# Editing a nanobody against a bacterial HEAT repeat domain-containing protein

Target sequence: MENQQDTASTLKMIADYMEKGFLDNIVDMFKRDKSLYLLIGSLIGDERSRVRIGTVALVETLKAKDADNLLSAIAGIAEFLNASNATIRGDAAYLLGIIGHRDALAFLKENTNDENELVRETVEEAIEEIKDRDADA

Starting nanobody, numbered sequentially like the target: QVQLAESGGGLVQPGGSLRLSCSASGGTFAYITMGWYRQAPGKQRELVASIGPGDSNLTNYADSVKGRFTISRDNVEKRVYLEMNNLKPEDTAVYYCNARRFGKDYWGQGTQVTVSS

Co-folded model of the target and the binder:
Amino acid sequence: MENQQDTASTLKMIADYMEKGFLDNIVDMFKRDKSLYLLIGSLIGDERSRVRIGTVALVETLKAKDADNLLSAIAGIAEFLNASNATIRGDAAYLLGIIGHRDALAFLKENTNDENELVRETVEEAIEEIKDRDADA
Amino acid sequence: QVQLAESGGGLVQPGGSLRLSCSASGGTFAYITMGWYRQAPGKQRELVASIGPGDSNLTNYADSVKGRFTISRDNVEKRVYLEMNNLKPEDTAVYYCNARRFGKDYWGQGTQVTVSS
């Protein structure tokens, strides 16, 4: 109960910082507190476009600076592949493609038949991106 | 693998206008952030304008072009445009189309814009 209240406050603060463009501060928070990686999926559920786009920028930056810890975000993001909102489902697939790790493949492959064409295309492209990165390794 | 092709550059008088176009192929265009950069001789490449993915309507402009340049995108035709008005000699540069997809940057070959009397 206290943990859920602290989580909601932290999520709100991160989203507000994204809307204000304070990405560097957020990156520093994630590097100091790895439990925040579990919140990344919840950020794409925000209705504010700047928060959703800021979440993409955050994941790209963390991929460059803290790649190993970013892997812990995969399962939480993947839950949103089943969201009712097609934009959220597409965003989840896109973020998994940015992370680019094979741990995301099973989640993406279970979701290749989305009713929304853009989501289907994004899932397929994310799978291809992950496979291309594995081939280069 | 996003492939980009710019067009619309040329020679124009000060105060004139040009419209640059960039076609994108490869990948889901709606998730791609598009932008225009420019590089003048002896200078570093600099952002001119960017436009966020899909219908986000999130644009960003260099201070030197605000009010004169407008970026837009056509998600059906997979194109991005830069409308350049009231051109000045300092706008002379090679203009590059940029796309960002899955955290990777893709660049066109560039198109020359020359603003001269």
């Amino acid at each position: 109960m206290e943990n859920q209240q602290d989580t909601a406050s932290t999520l709100k603060m991160i989203a507000d910082y994204m809307e204000k463009g304070f990405l560097d501060n957020i990156v520093d928070m994630f590097k100091r507190d790895k439990s925040l990686y579990l919140l990344i999926g919840s950020l794409i559920g925000d209705e504010r476009s700047r928060v959703r786009i800021g979440t993409v920028a955050l994941v790209e930056t963390l991929k460059a600076k803290d790649a190993d810890n970013l892997l812990s975000a995969i399962a939480g993001i993947a839950e949103f592949l089943n969201a009712s909102n097609a934009t959220i489902r597409g965003d989840a697939a896109y973020l998994l493609g940015i992370i680019g790790h094979r741990d995301a493949l099973a989640f993406l492959k279970e979701n290749t038949n989305d009713e929304n064409e853009l989501v289907r295309e994004t899932v397929e492209e994310a799978i291809e991106e992950i496979k291309d990165r594995d081939a280069d390794a | 693998q996003v492939q980009l092709a710019e067009s619309g550059g040329g020679l124009v008088q000060p105060g004139g206008s040009l419209r640059l176009s960039c076609s994108a192929s490869g990948g889901t265009f709606a998730y791609i952030t598009m932008g225009w950069y420019r590089q003048a001789p002896g200078k570093q490449r600099e952002l001119v304008a960017s436009i966020g993915p899909g219908d986000s309507n999130l644009t960003n402009y260099a201070d030197s072009v605000k009010g004169r340049f407008t970026i837009s995108r056509d998600n059906v035709e997979k194109r991005v445009y830069l409308e350049m008005n009231n051109l000045k000699p300092e706008d002379t540069a090679v203009y590059y189309c940029n796309a960002r997809r899955f955290g990777k940057d893709y660049w066109g070959q560039g198109t020359q814009v020359t603003v001269s009397s």

All structures and binding outcomes here are computed predictions, not laboratory measurements.

## Trial 1: T28Y and Y31W

Is there any binding benefit from T28Y with Y31W?

Prediction: None; the pair is a large liability.

In the binder's CDR1 loop, Thr28 hydrogen-bonds to target Glu125 and touches Leu118. Binder Tyr31 hydrogen-bonds to target Gly90 and Asp91 and lies against Tyr94, Leu118 and Thr122. The variant has no reliable placement. The larger rings may crowd this patch, but neither can be blamed individually.

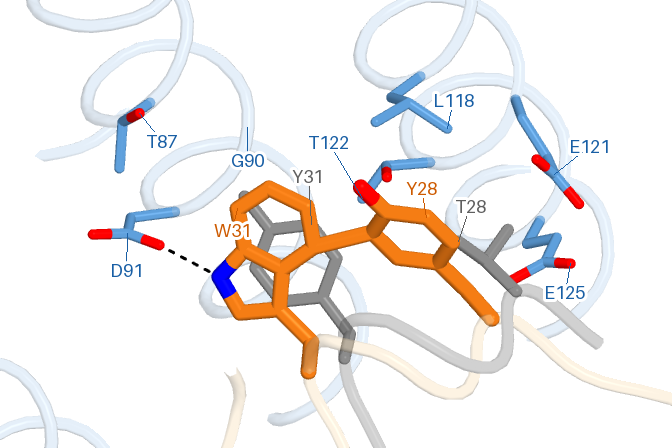
T28Y and Y31W near target Asp91, Leu118 and Glu125, with old side chains gray, new ones orange and target residues blue. The close-ups each come from a single predicted structure, whose polar contacts are dashed; the text goes by what most predictions agree on, which may be fewer bonds.

## Trial 2: F102L

Is F102L an improvement or a regression?

Prediction: A regression.

Binder Phe102, in CDR3, nestles among target Tyr94, Gly97, Ile98, Glu125, Ala126 and Glu129. Leucine loses Ile98, Ala126 and a backbone hydrogen bond to target Arg133. It is hydrophobic too, but probably fills this space less well than a flat ring.

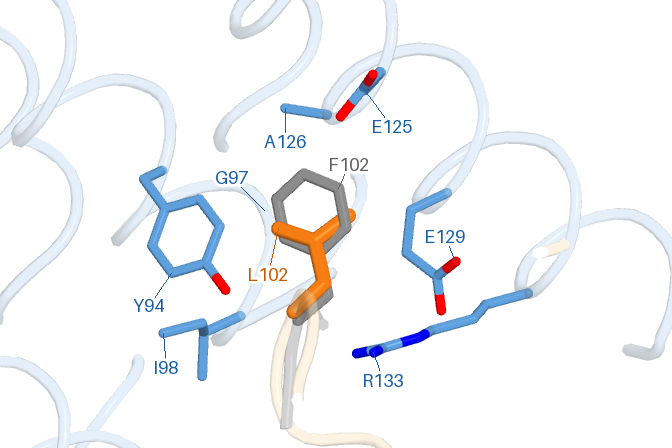
F102L with target Tyr94, Ile98, Ala126 and Arg133.

## Trial 3: Y31M and L58K

Do Y31M and L58K leave binding unchanged?

Prediction: No, binding goes down.

The binder shifts, and its Met31 touches target Ile53, Val56, Asp91 and Tyr94 without tyrosine's hydrogen bonds. In CDR2, Leu58 rests on target Arg50 and Ile53, whereas lysine finds no lasting partner, perhaps repelled by Arg50. Either edit could be responsible.

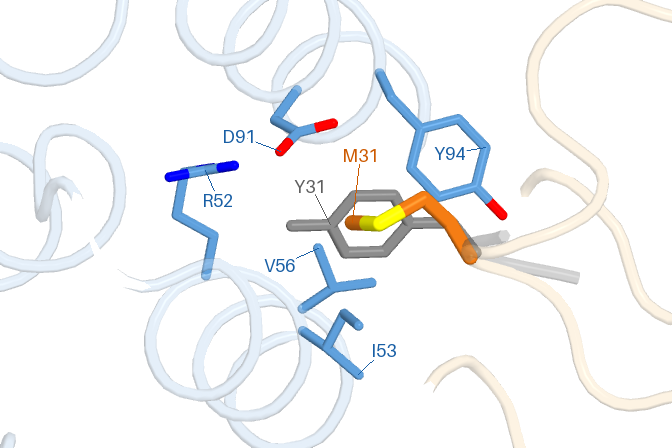
Y31M near target Ile53, Asp91 and Tyr94, with the old binder overlaid on the new pose.

## Trial 4: Y31F

Does Y31F strengthen the binder's hold?

Prediction: No, binding gets weaker.

Only a hydroxyl is removed. Binder Phe31 still touches target Gly90, Leu118 and Thr122, but loses the hydrogen bonds and its contact with Asp91 and Tyr94. The polar tip appears to anchor the ring.

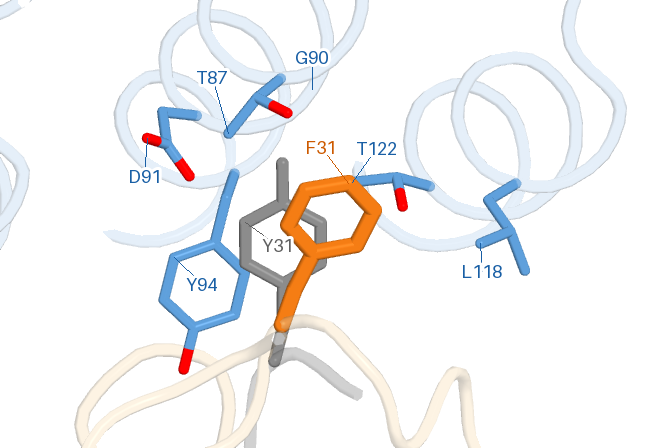
Y31F with target Gly90, Asp91 and Tyr94.

## Trial 5: R100W

Should we expect R100W to improve the binder?

Prediction: No, expect a steep decline.

Binder Arg100, in CDR3, forms a salt bridge with target Glu60. With tryptophan, the complex cannot be modelled reliably. Lost charge, added bulk or both could explain this.

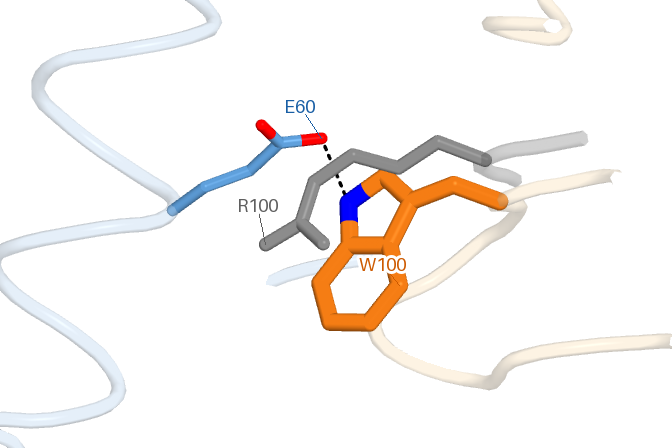
R100W with target Glu60.

## Trial 6: Y31F and G103R

Does binding benefit from Y31F with G103R?

Prediction: No, it suffers badly.

Binder Gly103 only grazes target Glu60 and Ile98, and the variant has no dependable pose. Y31F alone costs less, suggesting that arginine adds harm, perhaps because this part of CDR3 needs glycine's small size or flexibility.

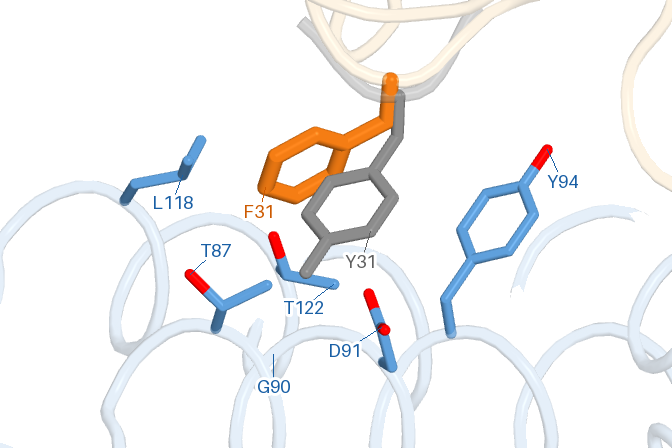
Y31F near target Gly90 and Asp91, with the variant overlaid on the earlier pose.

## Trial 7: G27Q and L58A

Do G27Q and L58A make an improvement or a regression?

Prediction: A large regression.

Binder Gly27 just brushes target Glu125, while Leu58 leans on target Arg50 and Ile53. The variant's placement is uncertain. Glutamine may constrain CDR1 and alanine offers less packing surface, but their effects cannot be separated.

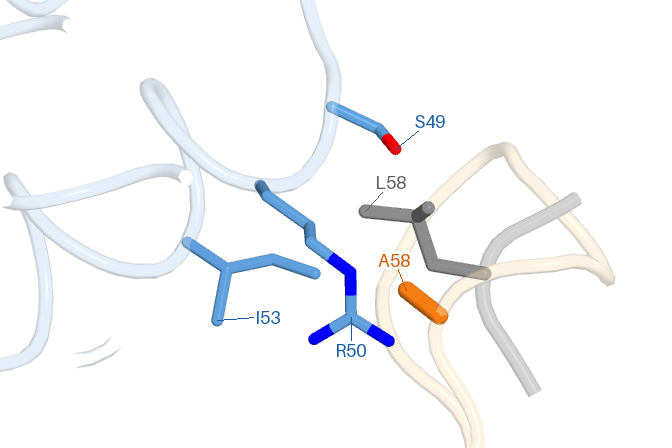
L58A with target Ser49, Arg50 and Ile53.

## Trial 8: G54F

Does G54F leave binding unchanged?

Prediction: No, binding goes up.

Binder Gly54, in CDR2, has no consistent contact. Phenylalanine reaches target Arg52, whose long, flat-tipped side chain suits an aromatic neighbor. Binder Thr28 also gains contact with target Glu121. The added packing plausibly explains the gain, and G54F is carried forward.

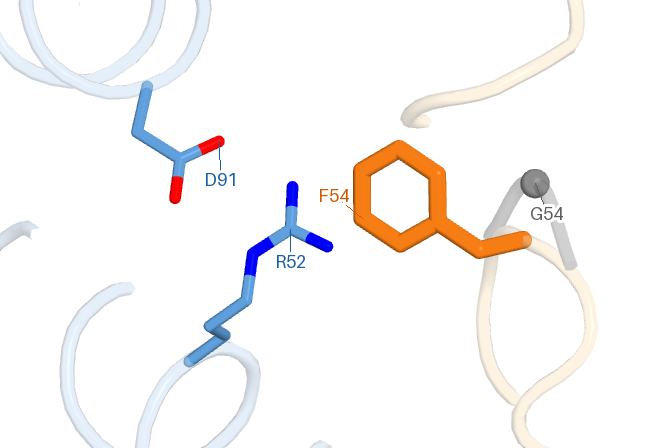
G54F with target Arg52 and Asp91.

## Trial 9: I32A and R101L

Do I32A and R101L strengthen the binder's hold?

Prediction: Yes, they strengthen binding.

Binder position 32 makes no persistent target contact with either side chain. In CDR3, Arg101's salt bridge to target Glu125 gives way to leucine packing against target Tyr94. Binder Gln1 gains a hydrogen bond to target Asp132, while Thr28 and Leu58 lose contacts.

Hydrophobic packing may be worth more here than the charge pair, but alanine could also help by reshaping CDR1. Both edits join the best design so far.

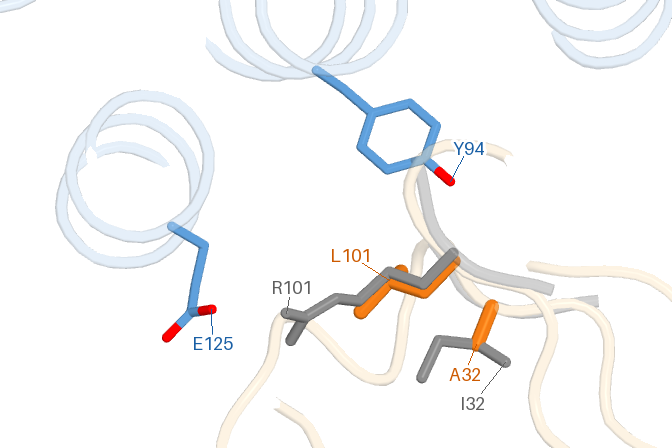
R101L and I32A with target Tyr94 and Glu125.

## Trial 10: Y31R

If we introduce Y31R, should the binder improve?

Prediction: No, expect no meaningful change.

Like tyrosine, binder Arg31 hydrogen-bonds to target Gly90's backbone and lies against Tyr94 and Thr122. It also forms a salt bridge with Asp91, possibly offset by repulsion from target Arg52. Reach and hydrogen-bond donation seem to matter more than a ring. Tyr31 stays.

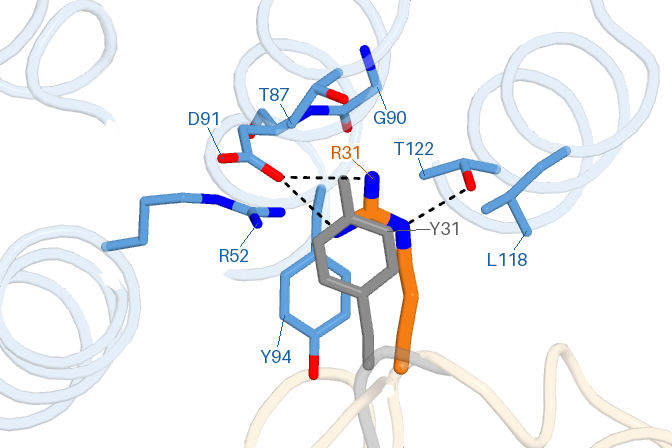
Y31R with target Arg52, Gly90, Asp91 and Thr122.

## Trial 11: T28Y and P53H

Is there any binding benefit from T28Y with P53H?

Prediction: None; they are a serious liability.

Binder Thr28 now only skims target Glu121, Thr122 and Glu125, and binder Pro53 sits against target Ile53. No trustworthy pose emerges for the variant. Both variants containing T28Y fare badly, which casts suspicion on it, but removing proline could also unsettle CDR2.

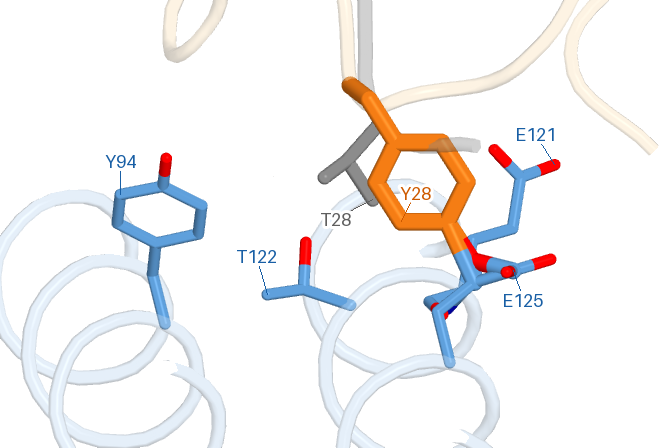
T28Y with target Glu121, Thr122 and Glu125.

## Trial 12: F102H

Against the best design so far, is F102H an improvement or a regression?

Prediction: A severe regression.

Of the target residues surrounding binder Phe102, histidine keeps only Tyr94 and Ile98, and the backbone hydrogen bond to Tyr94 disappears. Binder Arg100 also loses its salt bridge. A smaller, more polar ring seems poorly suited to this site.

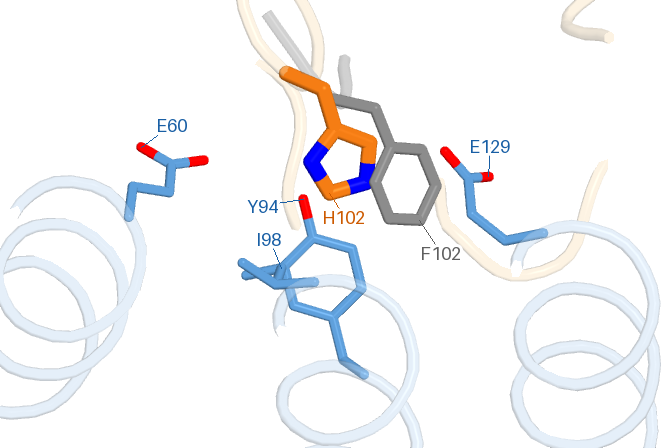
F102H near target Tyr94, Ile98 and Glu129, with the old binder overlaid on the new pose.

## Trial 13: S56N

Does S56N leave binding unchanged?

Prediction: Yes, essentially unchanged.

Binder Ser56, in CDR2, hardly reaches target Ile53, while asparagine settles against target Ser49. This position probably lies at the rim, where one small polar residue serves as well as another. Ser56 stays.

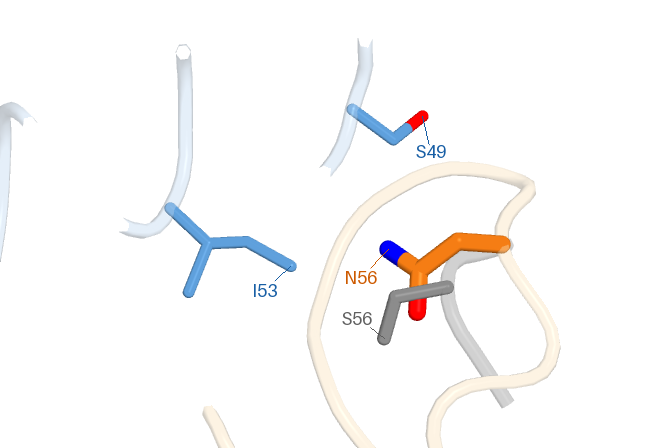
S56N with target Ser49 and Ile53.

## Trial 14: L58E and L101S

Do L58E and L101S strengthen the binder's hold?

Prediction: No, binding stays roughly where it was.

Binder Glu58 replaces leucine's faint contacts with a salt bridge to target Arg50, while binder Ser101 gives up most of the packing on target Tyr94. Elsewhere, binder Thr28 gains contacts and Arg100 loses its salt bridge. Gains and losses may cancel. Neither edit is kept.

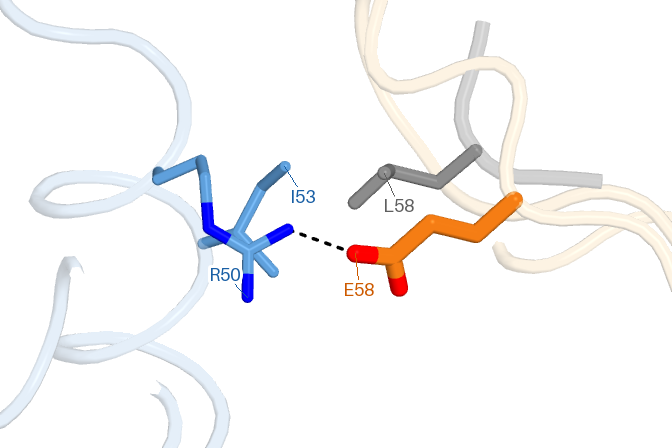
L58E with target Arg50 and Ile53.

## Trial 15: F102Y and G103P

Should we expect F102Y with G103P to improve the binder?

Prediction: No, expect a sharp decline.

The binder moves. Its Tyr102 leaves phenylalanine's site and lies against target Glu60, while Pro103 loses glycine's light contacts. The hydroxyl may not fit, or proline may distort CDR3; this pair cannot tell us which.

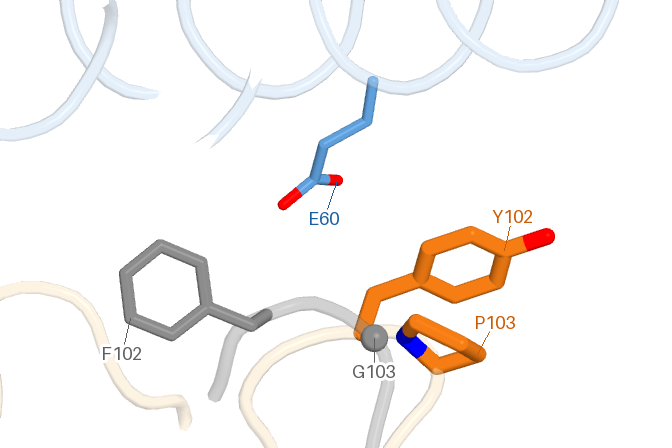
F102Y and G103P near target Glu60, with the old binder overlaid on the new pose.

## Trial 16: G52F

Is there any binding benefit from G52F?

Prediction: Yes, binding benefits.

Binder Gly52 has no stable contact, whereas phenylalanine covers hydrophobic target Ile53, taking over from binder Pro53. Binder Phe54 gains contact with target Val56 and a backbone hydrogen bond to Ser49, and binder Leu58 returns to target Arg50. The ring seems to seat CDR2 more fully. G52F is kept.

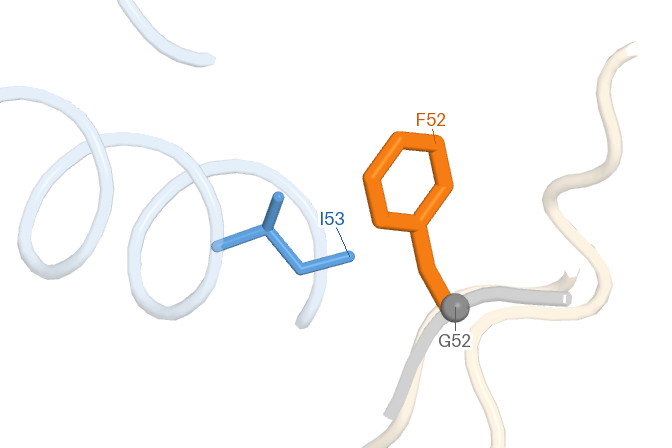
G52F with target Ile53.

## The resulting design

The best design overall carries I32A, G52F, G54F and R101L. It is predicted to bind far better than the starting nanobody, with a confidently modelled interface.

Final sequence: QVQLAESGGGLVQPGGSLRLSCSASGGTFAYATMGWYRQAPGKQRELVASIFPFDSNLTNYADSVKGRFTISRDNVEKRVYLEMNNLKPEDTAVYYCNARLFGKDYWGQGTQVTVSS

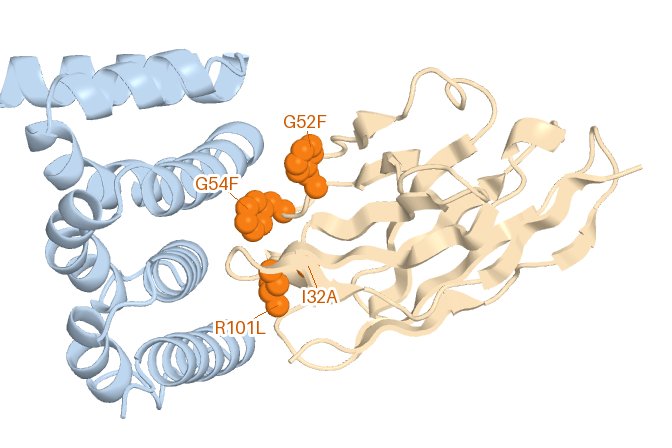
The final complex, with the target pale blue, the binder pale orange and changed side chains as orange spheres.

## What this target wants

The predictions favor phenylalanine at binder position 102, between target Tyr94 and Ala126, and a long hydrogen-bond donor at 31, tyrosine or arginine, facing target Gly90 and Asp91. They also favor phenylalanines at binder 52 and 54, covering target Arg52, Ile53 and Val56. Binder Leu101 against target Tyr94 is favored together with Ala32, and Arg100 and Lys104 supply salt bridges to target Glu60 and Glu129.

The predictions argue against leucine or histidine at binder 102, removing the polar tip at 31, and tryptophan at 100. Tyrosine at 28 and replacements for Gly103 also look risky, though these appear only alongside other edits.